# Designing a nanobody against a gammaproteobacterial transcriptional regulator

The target, a transcriptional regulator from Gammaproteobacteria: MNCNPINWEDVPYTPSKYDDVTVPNGVVSIIVDQDVSILAAWRIYRGLSQYEVAEKLNTAQSTVSQWEASDRPQKRTREKLAALYNCTPEQLIP

The starting nanobody, numbered sequentially along its chain: QVQLQESGGGLVQAGGSLRLSCAASGNISSFYTVGWYRQAPGKEREFVASIFRGGLKLYADSVKGRFTISRDNAKNTVYLQMNSLKPEDTAVYYCAVRERRRGSTGYRTDYWGQGTQVTVSS

All structures and binding effects described here were computed, and however reasonable they look, none was measured.

1. The first candidate combined L56F in the nanobody's CDR2 with R98N in CDR3, and it ranked lower than the starting sequence. One mutation exchanged a branched side chain for an aromatic ring, and the other removed a positive charge. Neither nanobody could be placed on the target reliably, so there were no contacts to explain the decline or apportion it between the mutations.

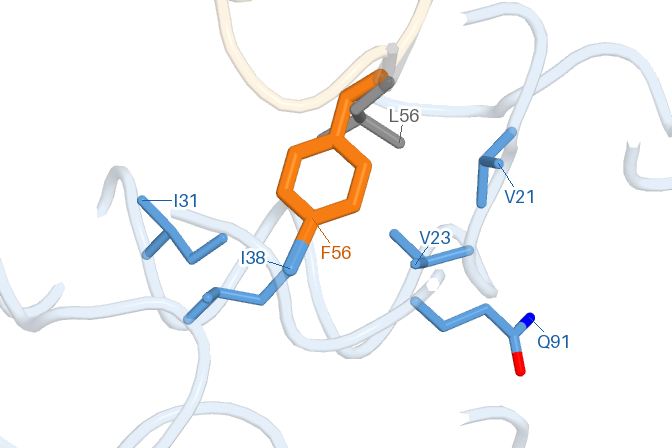
L56F, with the old binder laid onto the new pose, showing the old side chain in gray, the new one in orange and target residues Val21, Val23, Ile31, Ile38 and Gln91 in blue. These views use one predicted model apiece and draw its polar contacts as dashes; the description keeps to bonds found in a majority of the models.

2. With T105A in CDR3, predicted affinity was essentially unchanged. Alanine lacks the hydroxyl and one methyl group of threonine, but the binding mode was uncertain with either residue. The starting sequence remained the parent sequence.

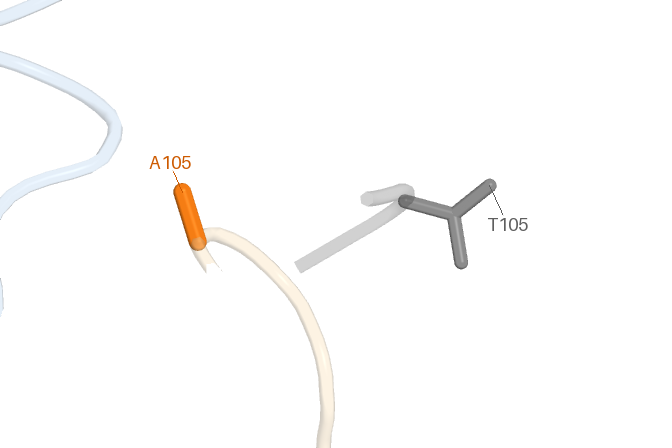
T105A, with the old binder laid onto the new pose and no target residue near enough to draw.

3. Y107L, also in CDR3, ranked about level with the parent sequence. Tyr107 had no dependable position against the target, and the smaller Leu107 only grazed the target's Asp35. The mutation was not kept.

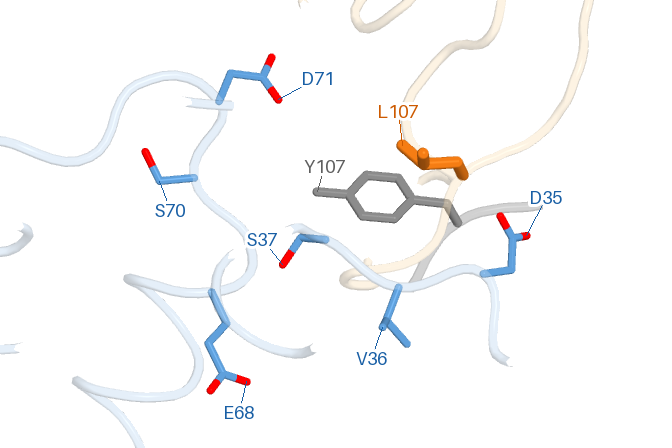
Y107L with target residues Asp35, Val36, Ser37, Glu68, Ser70 and Asp71.

4. Predicted affinity decreased with G54N in CDR2. Asparagine adds a polar amide and restricts the backbone more than glycine does, but the complex was poorly defined before and after, leaving the cause unknown.

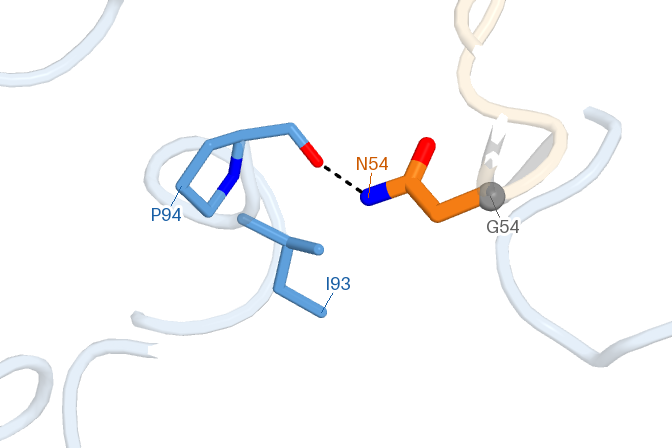
G54N near target residues Ile93 and Pro94, with the old binder superimposed on the new pose.

5. The pairing of K57Y in CDR2 with R98Q in CDR3 ranked lower. Together these mutations removed two positive charges, which could have mattered against acidic parts of the target. With no trustworthy model of either complex, that was only a guess, and neither mutation could be blamed individually.

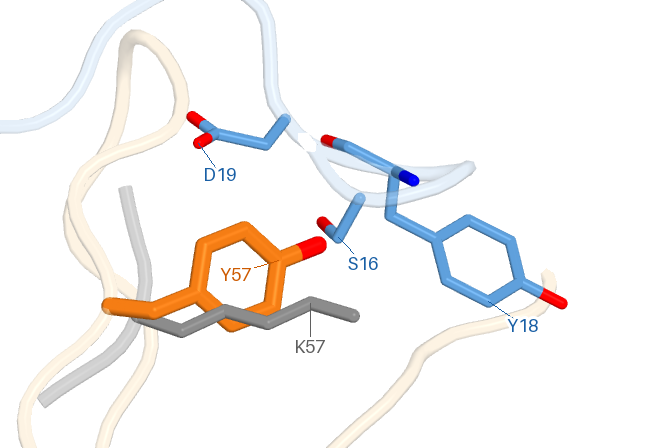
K57Y near target residues Ser16, Tyr18 and Asp19, with the old binder laid onto the new pose.

6. R53Q and G55W, both in CDR2, together decreased predicted affinity. The loop lost a charge and gained the largest side chain in place of a glycine. The binding mode again stayed unresolved, so no contact accounted for the result.

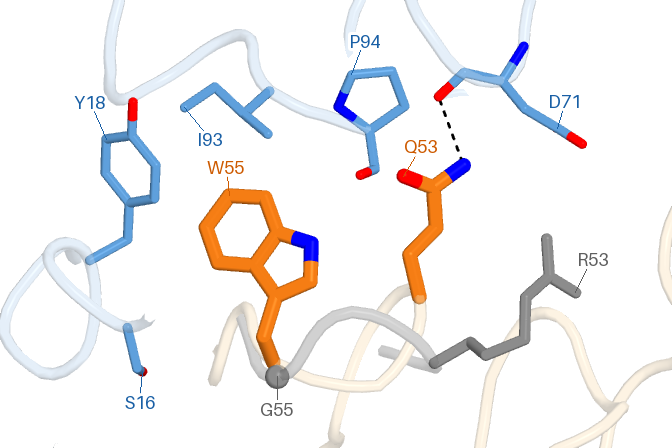
R53Q and G55W with target residues Ser16, Tyr18, Asp71, Ile93 and Pro94, the old binder overlaid on the new pose.

7. The candidate carrying L56M in CDR2 ranked below the parent sequence. Methionine is hydrophobic like leucine, though unbranched and more flexible. Neither version settled convincingly on the target, so the structures offered no reason for the difference. The starting sequence was still the parent.

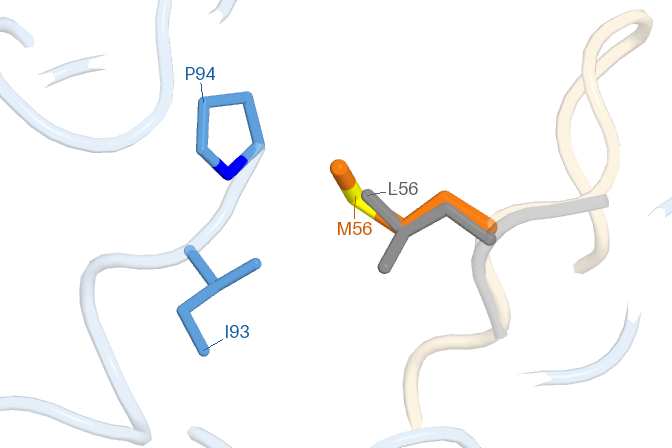
L56M near target residues Ile93 and Pro94, with the old binder laid onto the new pose.

8. When G54S in CDR2 was combined with T105A in CDR3, predicted affinity increased greatly. Where the parent had no defined binding mode, the nanobody's Ser54 now lay against the target's Tyr18 and Ile93 and formed a hydrogen bond to the Ile93 backbone. Ala105 made no consistent contact.

This candidate differed from candidate 2 only by the serine, which pointed to G54S as the decisive mutation, although it was never tested without Ala105. A small hydroxyl-bearing side chain probably suited the site because it could reach the target backbone while taking up little room. Asparagine can also form hydrogen bonds, but its larger amide may have fitted less well in candidate 4. Both mutations were carried into the new parent sequence.

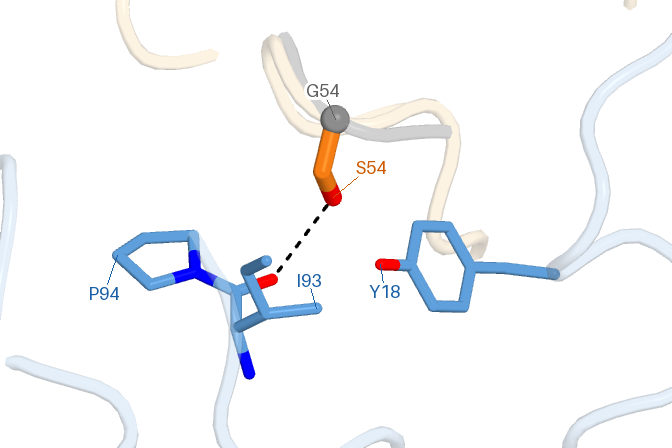
G54S with target residues Tyr18, Ile93 and Pro94, the old binder superimposed on the new pose.

9. G106T in CDR3 ranked higher. Gly106 had made no lasting contact, and Thr106 only brushed the target's Asp35. The more substantial changes came elsewhere: the nanobody's Leu56 packed against target Ile93, and its Arg100 formed a salt bridge with target Asp71. Threonine branches close to the backbone and allows fewer conformations than glycine, so it may have helped by steadying CDR3 and the seating of the whole nanobody. This candidate became the parent sequence.

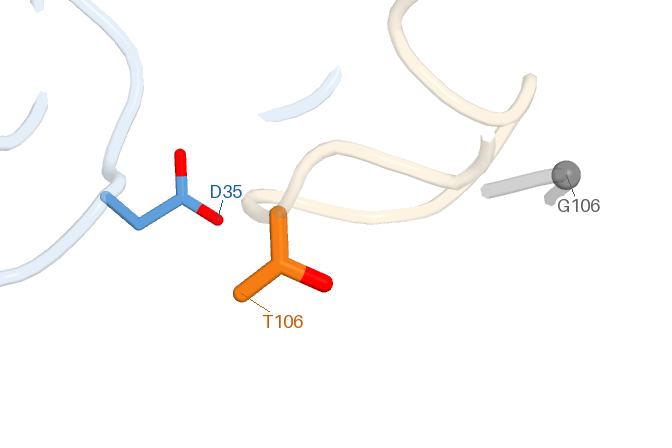
G106T beside target Asp35, with the old binder laid onto the new pose.

10. Y107T in CDR3 made no appreciable difference to predicted affinity. Both tyrosine and threonine made only marginal contact with the target's Asp35, suggesting that the aromatic ring had contributed little. The salt bridge from nanobody Arg100 to target Asp71 disappeared without an evident penalty, so it did not seem indispensable. The parent sequence was retained.

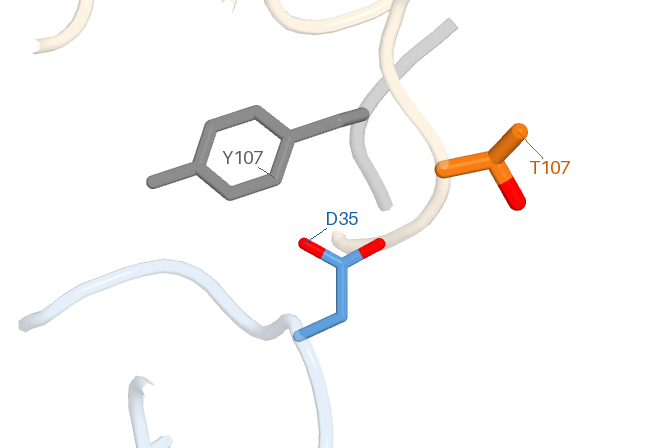
Y107T beside target Asp35.

11. The next candidate, R98Y in CDR3, ranked far lower. Arg98 had formed a salt bridge with Asp35 in a target loop, whereas Tyr98 found no stable partner. The nanobody shifted, losing the packing of its Leu56 on target Ile93 and the bridge from its Arg100 to target Asp71. A neutral ring cannot supply a countercharge for aspartate, and the spread of the losses suggested that this ion pair helped position the binder.

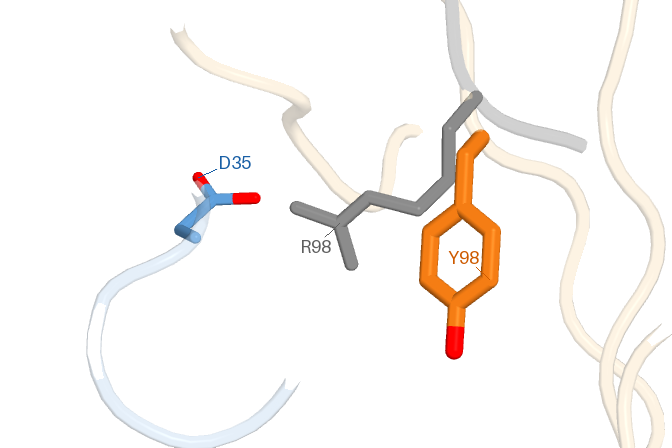
R98Y with target Asp35.

12. Predicted affinity decreased sharply with G55H in CDR2. The backbone of Gly55 had hydrogen-bonded to the target's Ser16, but His55 lacked that bond and merely skimmed target Val21. In the shifted complex, nanobody Tyr107 gained packing on target Val36, while nanobody Leu56 lost its contact with target Ile93. Glycine probably allowed a close approach, or a backbone shape, that a residue with a ring could not reproduce.

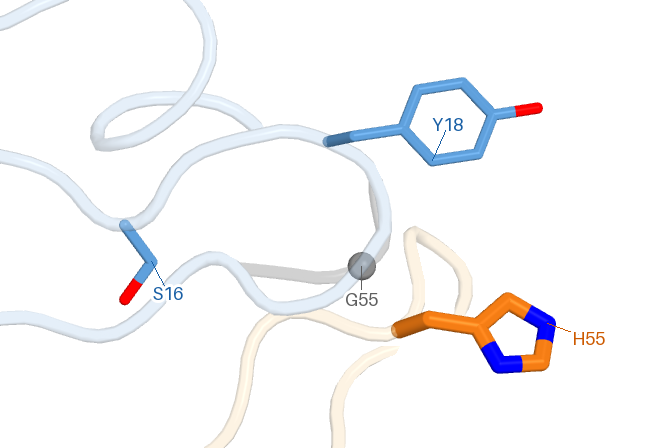
G55H with target residues Ser16 and Tyr18.

13. Y32E in CDR1 ranked well below the parent sequence. Tyr32 had packed against the target's Ser37, Asp71 and Pro94 and hydrogen-bonded to the backbone of target Ile38. Glu32 kept only a faint contact with Pro94. The binder moved, and its Leu56 and Arg100 lost their respective contacts with target Ile93 and Asp71. Tyrosine offers a broad packing surface together with a hydrogen-bond donor. Glutamate offers neither, and its negative charge may also have been unwelcome near Asp71.

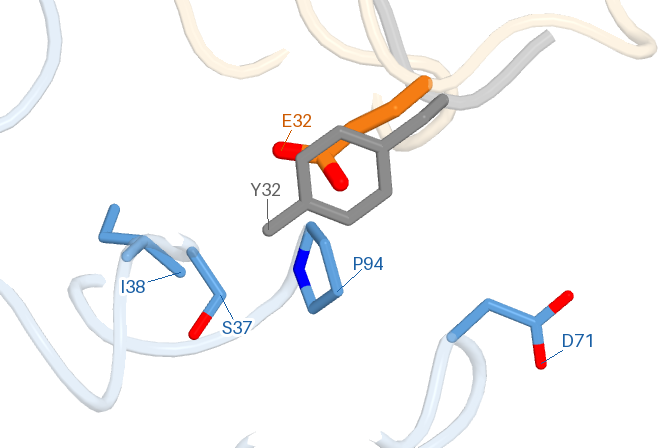
Y32E with target residues Ser37, Ile38, Asp71 and Pro94.

14. G55F in CDR2 brought a large decrease in predicted affinity. The backbone hydrogen bond to the target's Ser16 was lost, and Phe55 made only glancing contact with target Tyr18. As the nanobody shifted, its Leu56 left target Ile93 for Thr22 and Ile38, and its Leu58 came away from target Val23. A polar ring and a nonpolar ring had now had similar effects, which suggested that bulk or the loss of glycine's flexibility was responsible. The decline with tryptophan in candidate 6 agreed, though that candidate carried a second mutation.

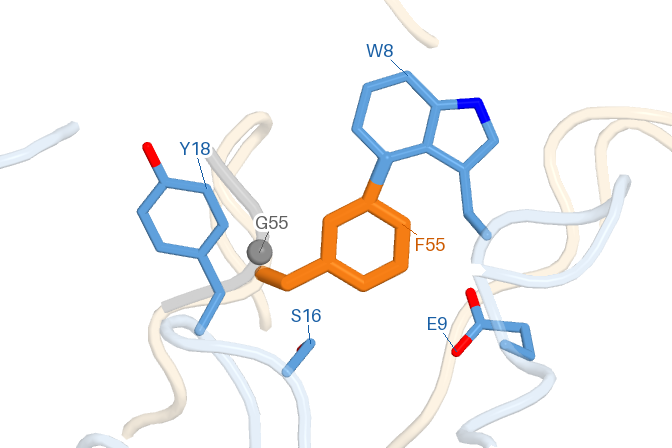
G55F with target residues Trp8, Glu9, Ser16 and Tyr18.

15. Y107L in CDR3, now made on the parent sequence from candidate 9, increased predicted affinity. Tyr107 had scarcely reached the target's Asp35. Leu107 packed against both Asp35 and Val36 of the target and made a backbone-to-backbone hydrogen bond with Asp35, while nanobody Arg100 gained packing on target Ala69. Leucine may have been compact enough to let the backbones meet while offering more nonpolar surface than the threonine of candidate 10.

The same mutation had been neutral in candidate 3, so its benefit apparently depended on the mutations acquired since then. This time it was kept in the parent sequence.

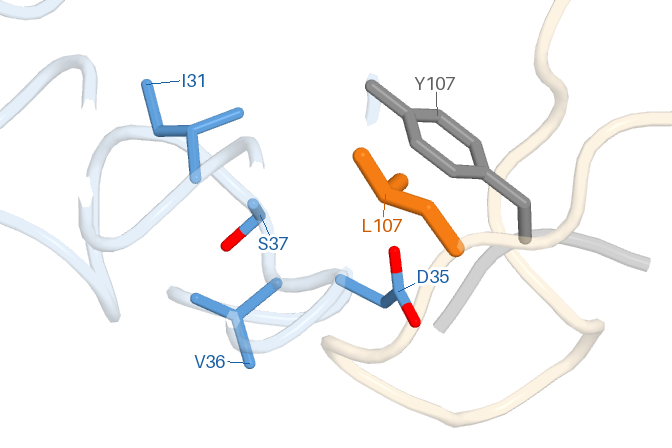
Y107L with target residues Ile31, Asp35, Val36 and Ser37.

16. With R98I in CDR3, the candidate ranked much lower. The salt bridge to the target's Asp35 was gone, and Ile98 made no persistent contact in its place. Nanobody Leu56 lost its packing on target Ile93, and nanobody Arg100 lost both its packing on target Ala69 and its hydrogen bond to that residue's backbone. Neither an aliphatic nor an aromatic side chain had substituted for Arg98, supporting the inference that its charge and reach mattered. Candidates 1 and 5 were consistent with this, although each changed another position too.

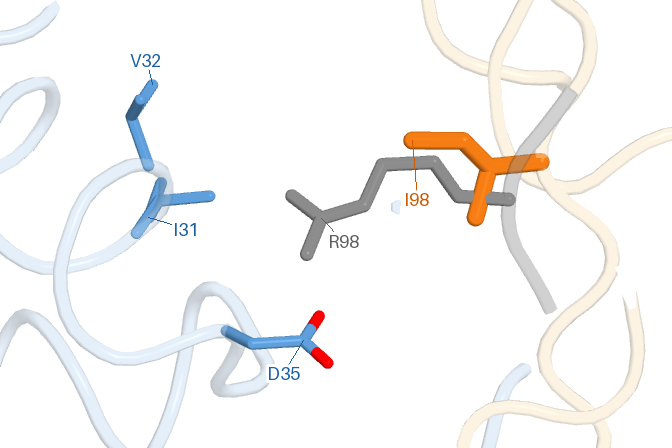
R98I with target residues Ile31, Val32 and Asp35.

The best design was candidate 15, which carried G54S, T105A, G106T and Y107L. It ranked far higher than the starting nanobody, and its interface was predicted with confidence.

Its sequence: QVQLQESGGGLVQAGGSLRLSCAASGNISSFYTVGWYRQAPGKEREFVASIFRSGLKLYADSVKGRFTISRDNAKNTVYLQMNSLKPEDTAVYYCAVRERRRGSATLRTDYWGQGTQVTVSS

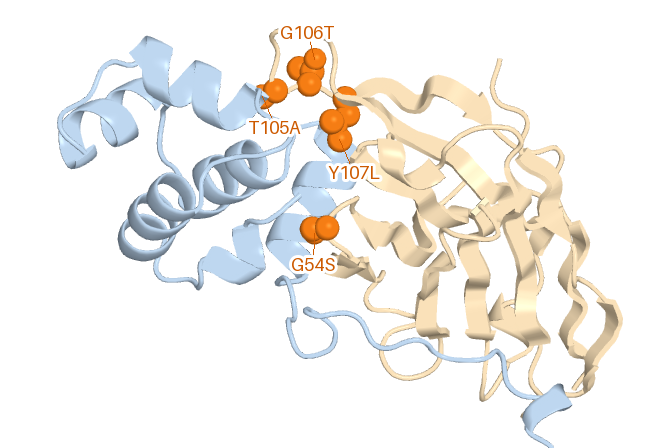
The whole final complex, with the target in pale blue, the binder in pale orange and the side chains that differ from the start as orange spheres.

Against this target, the predictions favored a CDR2 with a small hydrogen-bonding serine at position 54, meeting the backbone of target Ile93, and a glycine at 55, meeting target Ser16. In CDR1 they favored Tyr32, whose ring packed on target Ser37 and Pro94 and whose hydroxyl could bond to the Ile38 backbone.

In CDR3 they favored a positive Arg98 opposite target Asp35, threonine over glycine at 106, and a medium-sized hydrophobic leucine at 107 against target Asp35 and Val36. The binder's Ala105 ended up sharing a backbone hydrogen bond with target Ser37 and packing on target Glu68, though its own contribution was not established. Binder Arg100 added contacts with target Ala69 and Asp71.

Hydrophobic side chains covered much of the remaining modelled interface. Binder Leu56 lay on target Tyr18, Val21, Val23 and Ile93, while binder Phe47, Phe52 and Leu58 between them covered target Val23, Val28, Val32, Ile38 and Pro94. Binder Lys57 paired with target Asp19, and framework residues Asp61 and Lys64 hydrogen-bonded to target Asn25. These roles rested mainly on the final model, since none of these residues was mutated once a binding mode had emerged.

The predictions most strongly disfavored bulky rings at binder position 55, an acidic replacement for Tyr32, and uncharged replacements for Arg98. Each of these also disrupted contacts elsewhere in the modelled interface.